The target is a MerR family transcriptional regulator from Gammaproteobacteria.

Target sequence, possibly a single domain of the protein: MLIGRVSELTGATRKAIRHYESIGLITPPDRKGSYRIYNDHDVIVISMICRAKTLGFSLFEIKDIVSKKTKEKKLPIDLVYRLIDKKISDLKQEAEDLLLKMENLKEFKVDLVKEFT

Starting nanobody, numbered sequentially along the chain: EVQLVESGGGQVETGGSLRLSCQASGSLSGYRSVAWFRQRPGKEREFVATILIGSGTITYGSSVKGRFTISRDNAKSTVYLQMNSLKPEDTAVYYCYALAFFSLSWGQGTQVTVSS

Folding the sequences together gives this model.
Amino acid sequence: MLIGRVSELTGATRKAIRHYESIGLITPPDRKGSYRIYNDHDVIVISMICRAKTLGFSLFEIKDIVSKKTKEKKLPIDLVYRLIDKKISDLKQEAEDLLLKMENLKEFKVDLVKEFT
Amino acid sequence: EVQLVESGGGQVETGGSLRLSCQASGSLSGYRSVAWFRQRPGKEREFVATILIGSGTITYGSSVKGRFTISRDNAKSTVYLQMNSLKPEDTAVYYCYALAFFSLSWGQGTQVTVSS
């Protein structure tokens, strides 16, 4: 199928799909004349990339995993576990920071009420 | 594994309506998208409609836009294709297509025949 249909089925933009190819995150698709032809495997890989992004992984983190797998001929499961644990920890910290901002705004509002009454 | 059970095909007169159903295994939340394709006699398989499960974004093929409506029922893990104002050129085998995050699957197909 052509890139436009792949984009509609995966939700990845055409620009994103071309970018994934350019950085080596997906293999170059087959061609029919000048047109990129994506097979079922290509569509599945793009779907997996979209899932990883939804979970908060960057393209750099995804590519790092893929690069090490290619070099070592194995999924680097210990690296994957560390990246997941780090992502969870980072998300916990971000949530704590947001709660602190909420508390700071509440205090600021109290201060404003006191000043203008 | 993804399994798809299609239903709702049959014969209808020009101007009539049919509703196709595609019941997918597991919860729809486990899917990236669900789509309908069709194969008209002597033609290659062509896109009909898709729905992105996460965003709810819907896309239609140009030949069916305004006449067909894709929808879903999460409780039944089912995607529907409501086909209105049917024409003889809509005669085809209709296929459900489901893209999960780690696999994809095609349904067995259901015949839709629109008589003059």
């Amino acid at each position: 199928m052509l890139i436009g249909r792949v984009s509609e089925l995966t939700g990845a933009t055409r620009k994103a799909i071309r970018h994934y190819e350019s950085i080596g995150l997906i293999t170059p698709p087959d061609r029919k004349g000048s047109y990129r032809i994506y097979n079922d495997h290509d569509v599945i890989v793009i779907s997996m990339i979209c899932r990883a992004k939804t979970l908060g992984f960057s393209l750099f983190e995804i590519k790092d995993i893929v690069s090490k797998k290619t070099k070592e001929k194995k999924l680097p499961i210990d690296l994957v576990y560390r990246l997941i644990d780090k992502k969870i920890s980072d998300l916990k910290q971000e949530a704590e920071d947001l709660l602190l901002k909420m508390e700071n705004l509440k205090e600021f509002k109290v201060d404003l009420v006191k000043e203008f009454t | 594994e993804v399994q798809l059970v299609e239903s709702g095909g049959g014969q209808v007169e020009t101007g009539g309506s049919l509703r196709l159903s595609c019941q997918a295994s597991g919860s729809l939340s486990g899917y990236r998208s669900v789509a309908w394709f069709r194969q008209r006699p002597g033609k290659e398989r062509e896109f009909v409609a898709t729905i992105l499960i996460g965003s709810g974004t819907i896309t239609y093929g140009s030949s069916v836009k305004g006449r067909f409506t894709i929808s879903r029922d999460n409780a039944k893990s089912t995607v529907y294709l409501q086909m209105n104002s049917l024409k003889p050129e809509d005669t085809a085998v209709y296929y459900c297509y489901a893209l999960a995050f780690f696999s994809l699957s095609w349904g067995q197909g259901t015949q839709v025949t629109v008589s003059s």

All structures and effects on binding described here came from computational prediction, with none measured in a laboratory.

The first step was Tyr97Lys, in the nanobody's CDR3, where the tyrosine rested against the target's Leu9. Predicted affinity decreased. The lysine formed a salt bridge with the target's Asp40, and the binder's Trp106 gained a hydrogen bond to the same residue, but the Leu9 contact was gone. Covering that hydrophobic side chain was probably worth more than the new polar interactions. The starting design remained the incumbent, the best so far and the basis for the next step.

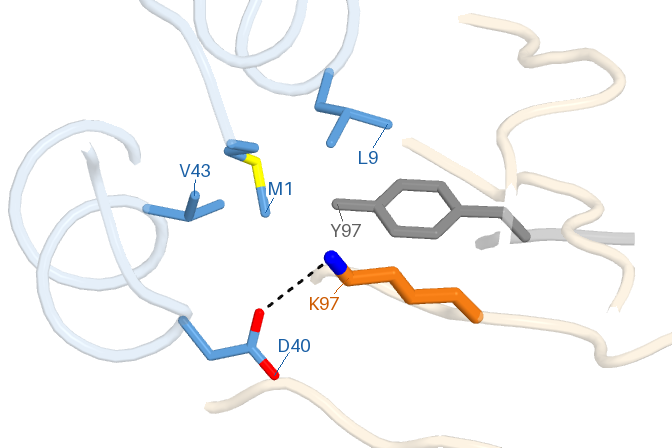
Tyr97Lys near the target's Met1, Leu9, Asp40 and Val43, with the old side chain gray, the new one orange and target residues blue. These views use one predicted model apiece and draw its polar contacts as dashes; the text follows the consensus of the predictions, so the two can differ.

Next, Thr59Asp was paired with Leu104Thr. Thr59, in CDR2, touched the target's Glu8, while Leu104, in CDR3, lay across Asp40, Val43 and Ile44 on a target helix. Together they were predicted to diminish binding sharply, and the variant could not be placed reliably on the target. Aspartate may have repelled Glu8, or threonine may have been too small and polar to replace leucine.

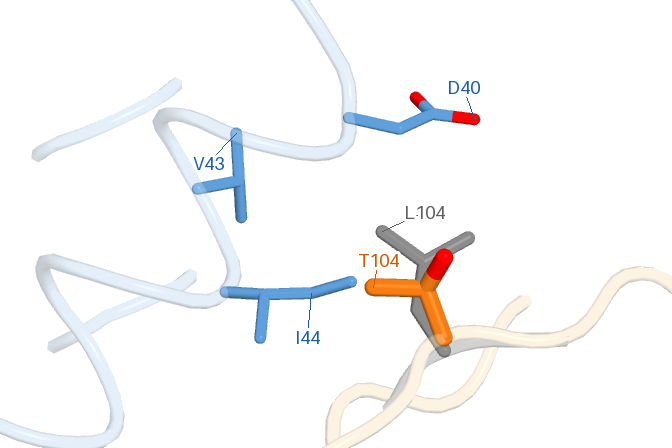
Leu104Thr, overlaid on the incumbent's pose, with the target's Asp40, Val43 and Ile44.

Ser33Val and Leu104Val followed, replacing a CDR1 serine that hydrogen-bonded to the backbone of the target's Leu9 and shortening the leucine over Asp40, Val43 and Ile44. Predicted affinity decreased. Val33 touched Leu9 but had no hydroxyl for the hydrogen bond, and Val104 no longer reached Val43.

Elsewhere, the binder's Leu52, Leu99 and Ala100 lost their respective contacts with the target's Gly11, Thr10 and Ser47. A new salt bridge from binder Glu44 to target Lys32 and a hydrogen bond from binder Trp106 to target Asp40 apparently did not compensate. Such widespread changes suggested a shifted fit, which either substitution could have caused.

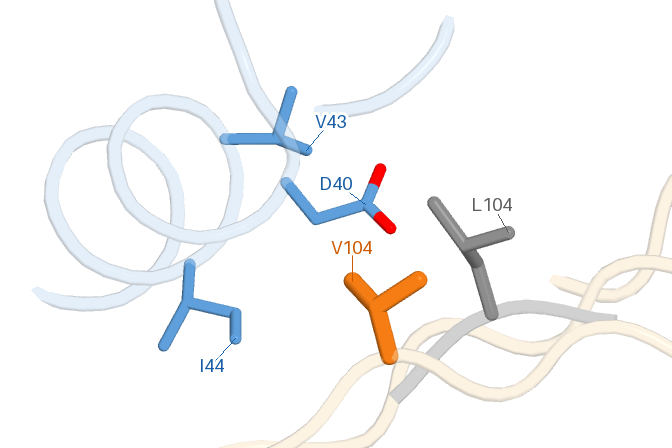
Leu104Val beside the target's Asp40, Val43 and Ile44.

Another step combined Tyr97Val with Leu104Arg, altering the tyrosine on the target's Leu9 and the leucine on its Asp40, Val43 and Ile44. The decrease in predicted affinity was large, and no trustworthy complex emerged. Valine may have fallen short of Leu9, and arginine, though complementary in charge to Asp40, may have suited the hydrophobic Val43 and Ile44 poorly.

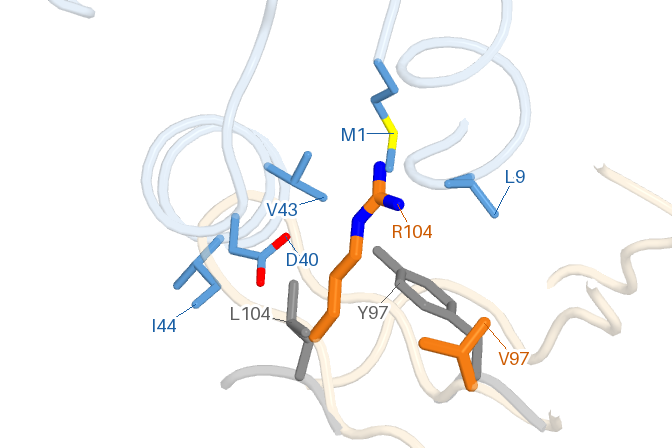
Leu104Arg and Tyr97Val, overlaid on the incumbent's pose, with the target's Met1, Leu9, Asp40, Val43 and Ile44.

Then came Ile58Thr with Leu104Ile. Ile58, in CDR2, had no consistent contact with the target, whereas Leu104 covered its Asp40, Val43 and Ile44. This pair was predicted to boost binding and became the incumbent. Thr58 also stayed clear of the target, and Ile104 kept the same partners. Isoleucine preserves leucine's size and hydrophobicity while branching closer to the backbone, which may have improved the fit. The contacts did not explain the gain, however, and neither substitution was tried alone.

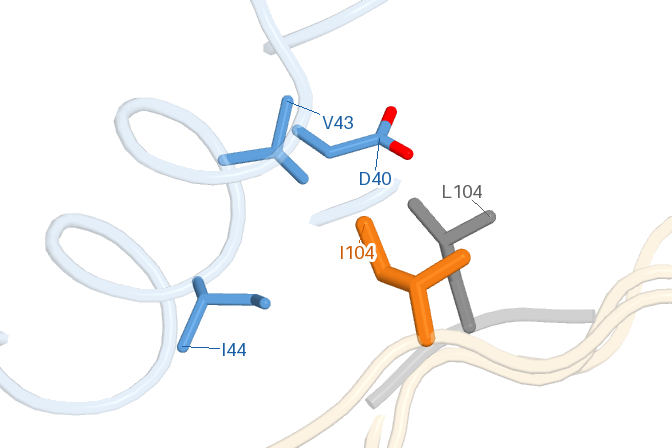
Leu104Ile next to the target's Asp40, Val43 and Ile44.

On this background, Ser33His and Phe101Ser replaced the serine bonded to the target's Leu9 backbone and a CDR3 ring lying against its Arg51. Predicted affinity decreased steeply, leaving the binding mode uncertain. Histidine may have been too bulky for serine's place, and a serine at 101 would offer little of the flat surface that an aromatic ring presents to arginine.

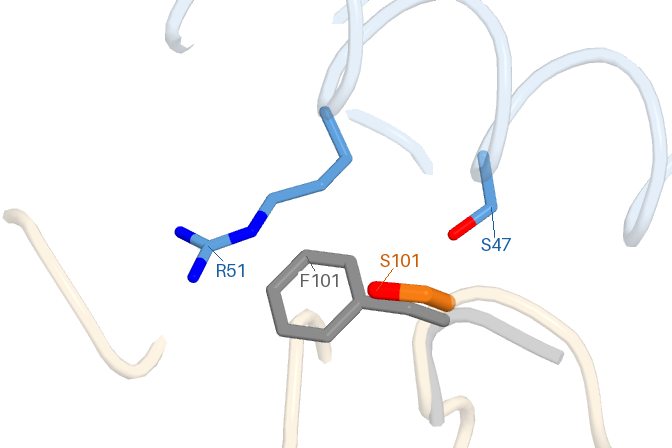
Phe101Ser, overlaid on the incumbent's pose, with the target's Ser47 and Arg51.

Leu99Tyr changed a CDR3 leucine nestled among the target's Thr10, Val43 and Ser47. By itself, it was predicted to diminish binding severely. No dependable pose was found, plausibly because a long, rigid ring could not fit where leucine had sat between the target's helices.

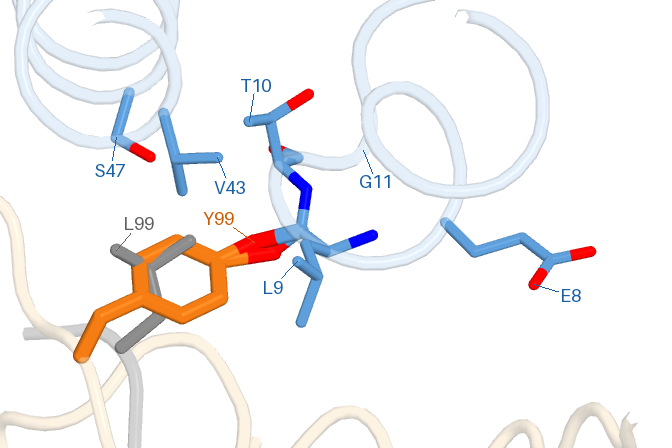
Leu99Tyr with the target's Glu8, Leu9, Thr10, Gly11, Val43 and Ser47.

The same leucine, still touching the target's Thr10, Val43 and Ser47, was changed in a step combining Leu99Phe with Phe102Lys. Phe102, also in CDR3, contacted the target's Met48 and Leu75. Again predicted affinity decreased heavily, with no convincing arrangement of the complex. Crowding at 99 would agree with the tyrosine result, although placing a charged lysine against hydrophobic partners could also have been responsible.

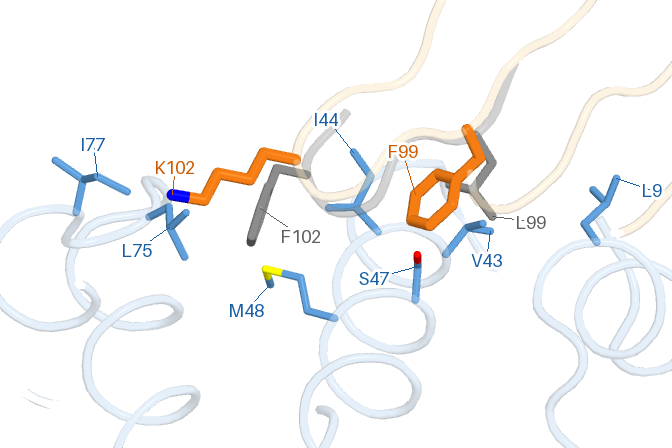
Leu99Phe and Phe102Lys, overlaid on the incumbent's pose, with target residues including Val43, Ser47, Met48 and Leu75.

Ala100Gly removed the methyl group from a CDR3 residue whose backbone hydrogen-bonded to the target's Ser47. Predicted affinity increased, and the substitution was carried forward. The hydrogen bond survived, since it needed no side chain, and the neighboring binder residue Leu99 now also reached the target's Leu9. Glycine's greater backbone freedom may have let the loop settle more snugly.

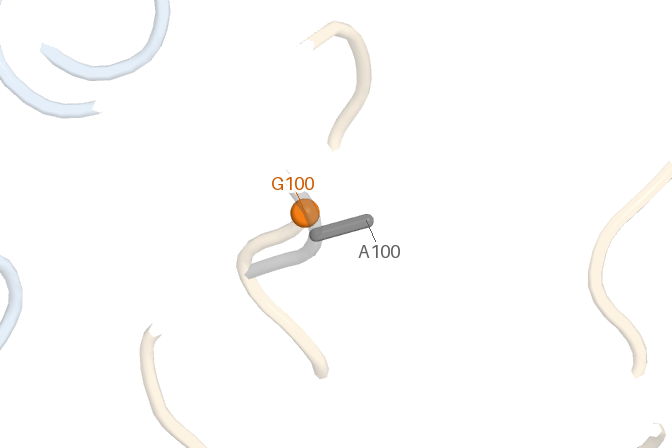
Ala100Gly, with no target residue near enough to be drawn.

Val34Phe enlarged a CDR1 residue that had no regular partner on the target. Predicted affinity was essentially unchanged, so the incumbent stayed. The phenylalanine found no lasting contact either, suggesting that the added bulk lay outside the interface.

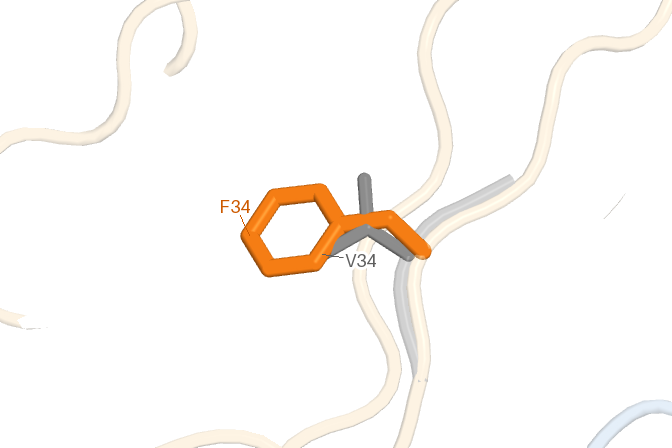
Val34Phe, with no target residue close enough to appear.

With Ile104Phe, an aromatic ring replaced the isoleucine over the target's Asp40, Val43 and Ile44. The change was predicted to diminish binding greatly, and the nanobody could no longer be positioned with confidence. Hydrophobicity alone seemed insufficient here: the site probably needed the size and shape of leucine or isoleucine.

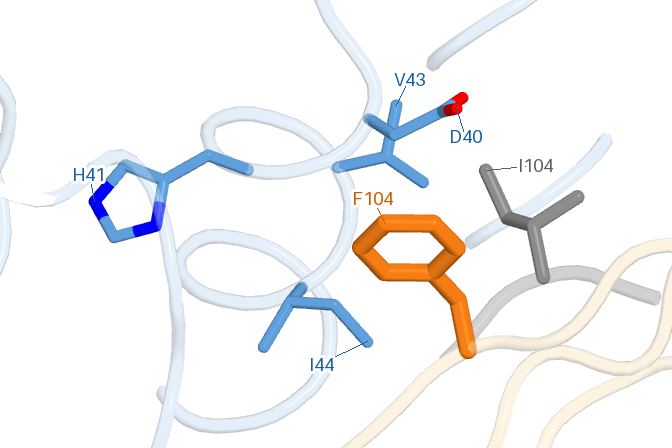
Ile104Phe with the target's Asp40, His41, Val43 and Ile44.

Arg32Asn shortened a CDR1 residue that hydrogen-bonded to the backbone of the target's Thr10 and lay against Thr10 and Cys50. An increase in predicted affinity made this variant the incumbent. Asparagine gave up Cys50 but preserved the interactions with Thr10 and added a hydrogen bond to the target's Ser47. Its compact amide, able to both donate and accept hydrogen bonds, seemed well suited to bridging these parts of the target.

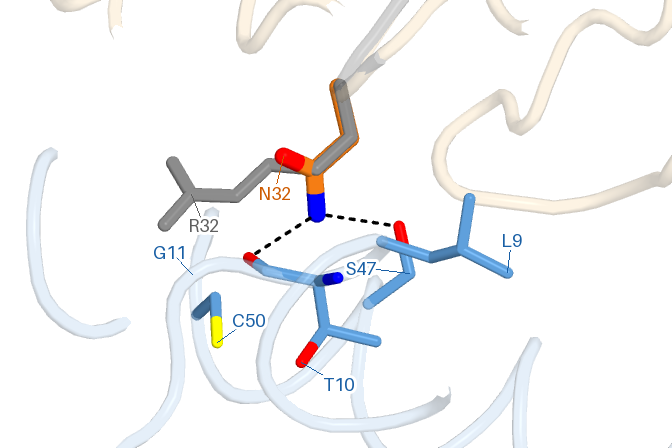
Arg32Asn among the target's Leu9, Thr10, Gly11, Ser47 and Cys50.

Gly30Asn in CDR1 and Ser55Asp in CDR2 were then made together, at positions without sustained target contacts. They left predicted affinity about where it was and were not kept. Neither new side chain engaged the target steadily, which probably explained the lack of effect.

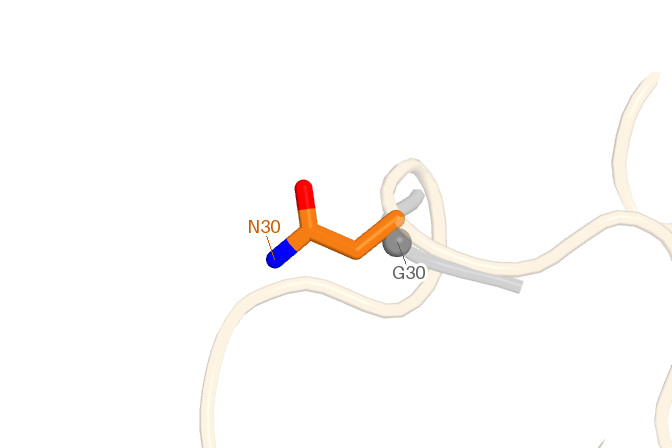
Gly30Asn, with no target residue within drawing range.

Leu99Thr put a smaller, polar residue in place of the leucine that by now touched the target's Leu9, Thr10, Val43 and Ser47. Predicted affinity decreased dramatically. Threonine only grazed Leu9, Val43 and Ser47. The binder's Asn32 also lost its packing against Thr10 and its hydrogen bond to Ser47, while binder Thr50 lost contact with Leu9 and binder Phe37 gained it. Leucine thus appeared both to fill its own space and to hold neighboring interactions in place.

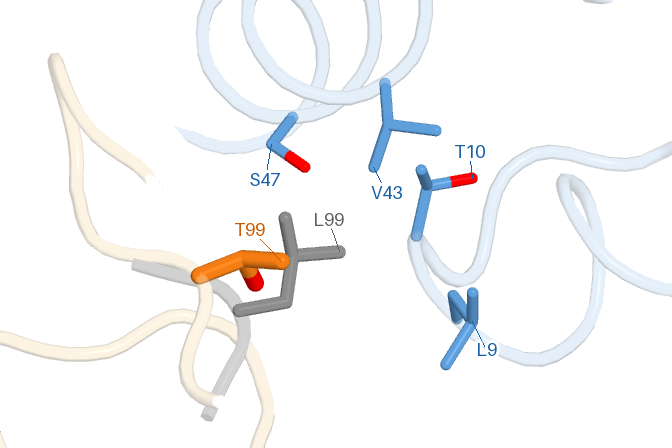
Leu99Thr with the target's Leu9, Thr10, Val43 and Ser47.

Asn32Glu introduced a negative charge where asparagine linked the target's Thr10 and Ser47. This was predicted to diminish binding substantially. Glutamate formed a salt bridge with the target's Arg51 but abandoned both earlier partners. Unlike arginine and asparagine, its charged side chain cannot donate a hydrogen bond, a likely reason it lost the link to the Thr10 backbone.

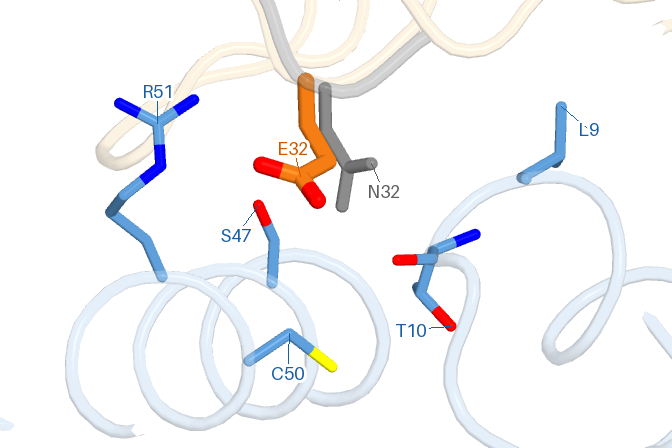
Asn32Glu with the target's Leu9, Thr10, Ser47, Cys50 and Arg51.

Val34Phe came up again, now with Asn32 in place and the valine still making no steady target contact. Predicted affinity scarcely moved, and the incumbent was retained. As before, the ring did not engage the target.

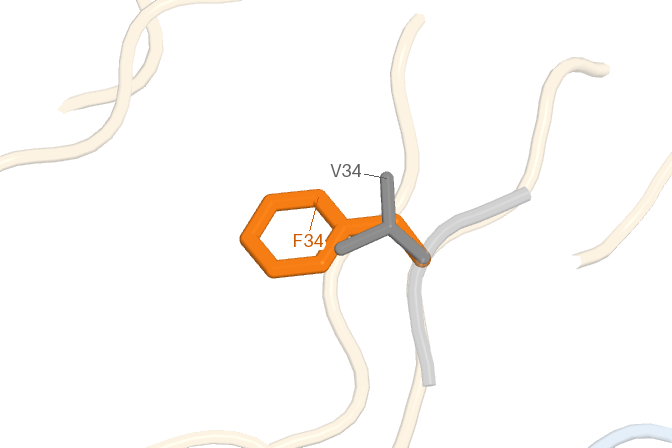
Val34Phe, with no target residue sufficiently near to show.

Asn32Leu was combined with Ser103Pro. The asparagine hydrogen-bonded to the target's Thr10 backbone and Ser47, while Ser103, in CDR3, just brushed the target's Ile44. A large decrease in predicted affinity followed, with no well-defined complex. Leucine's side chain could not supply those hydrogen bonds, and proline may have distorted the loop beside Ile104, but their effects could not be separated.

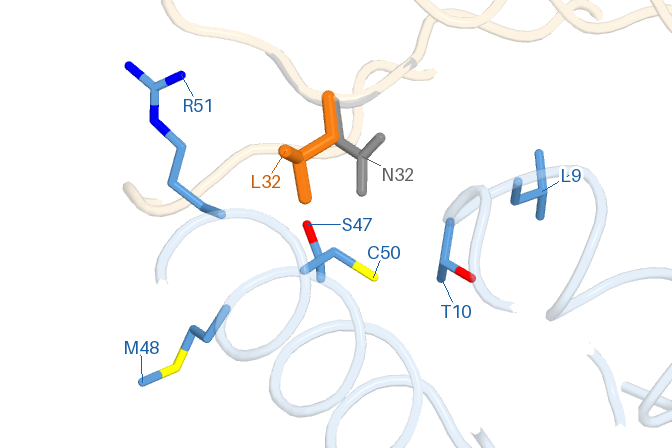
Asn32Leu, overlaid on the incumbent's pose, with target residues including Thr10, Ser47, Cys50 and Arg51.

The best design overall carried Arg32Asn, Ile58Thr, Ala100Gly and Leu104Ile. Its predicted affinity was far higher than the starting nanobody's, and its interface was modelled with moderate confidence.

Final sequence: EVQLVESGGGQVETGGSLRLSCQASGSLSGYNSVAWFRQRPGKEREFVATILIGSGTTTYGSSVKGRFTISRDNAKSTVYLQMNSLKPEDTAVYYCYALGFFSISWGQGTQVTVSS

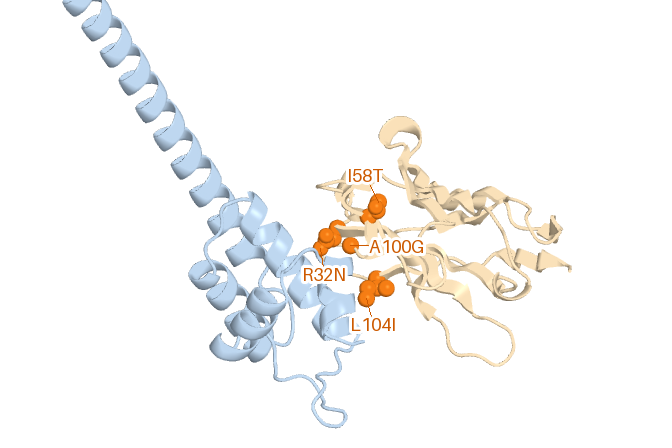
The final complex, with the target pale blue, the binder pale orange and side chains that differ from the start as orange spheres.

Against this target, the predictions favored medium-sized aliphatic side chains at the heart of CDR3: leucine at binder position 99, among the target's Leu9, Thr10, Val43 and Ser47, and isoleucine or leucine at 104, over its Asp40, Val43 and Ile44. They also favored glycine at 100, with its backbone bonded to the target's Ser47, and asparagine at 32, bridging the target's Thr10 and Ser47.

Around that core, they supported keeping the binder's Tyr97 against the target's Leu9. Binder residues Ser33, Thr59, Phe101 and Phe102, facing the target's Leu9, Glu8, Arg51 and Met48 respectively, also seemed worth preserving, though they were only changed in pairs with other substitutions. The binder's Phe47, Thr50 and Leu52 contacted the target's stretch from Arg5 to Gly11 but were never varied.

The predictions argued against aromatic rings at 99 or 104, against a small polar residue at 99, and against trading close packing or hydrogen bonds for a salt bridge at 97 or 32. They favored a snug fit and well-placed hydrogen bonds over added bulk or charge.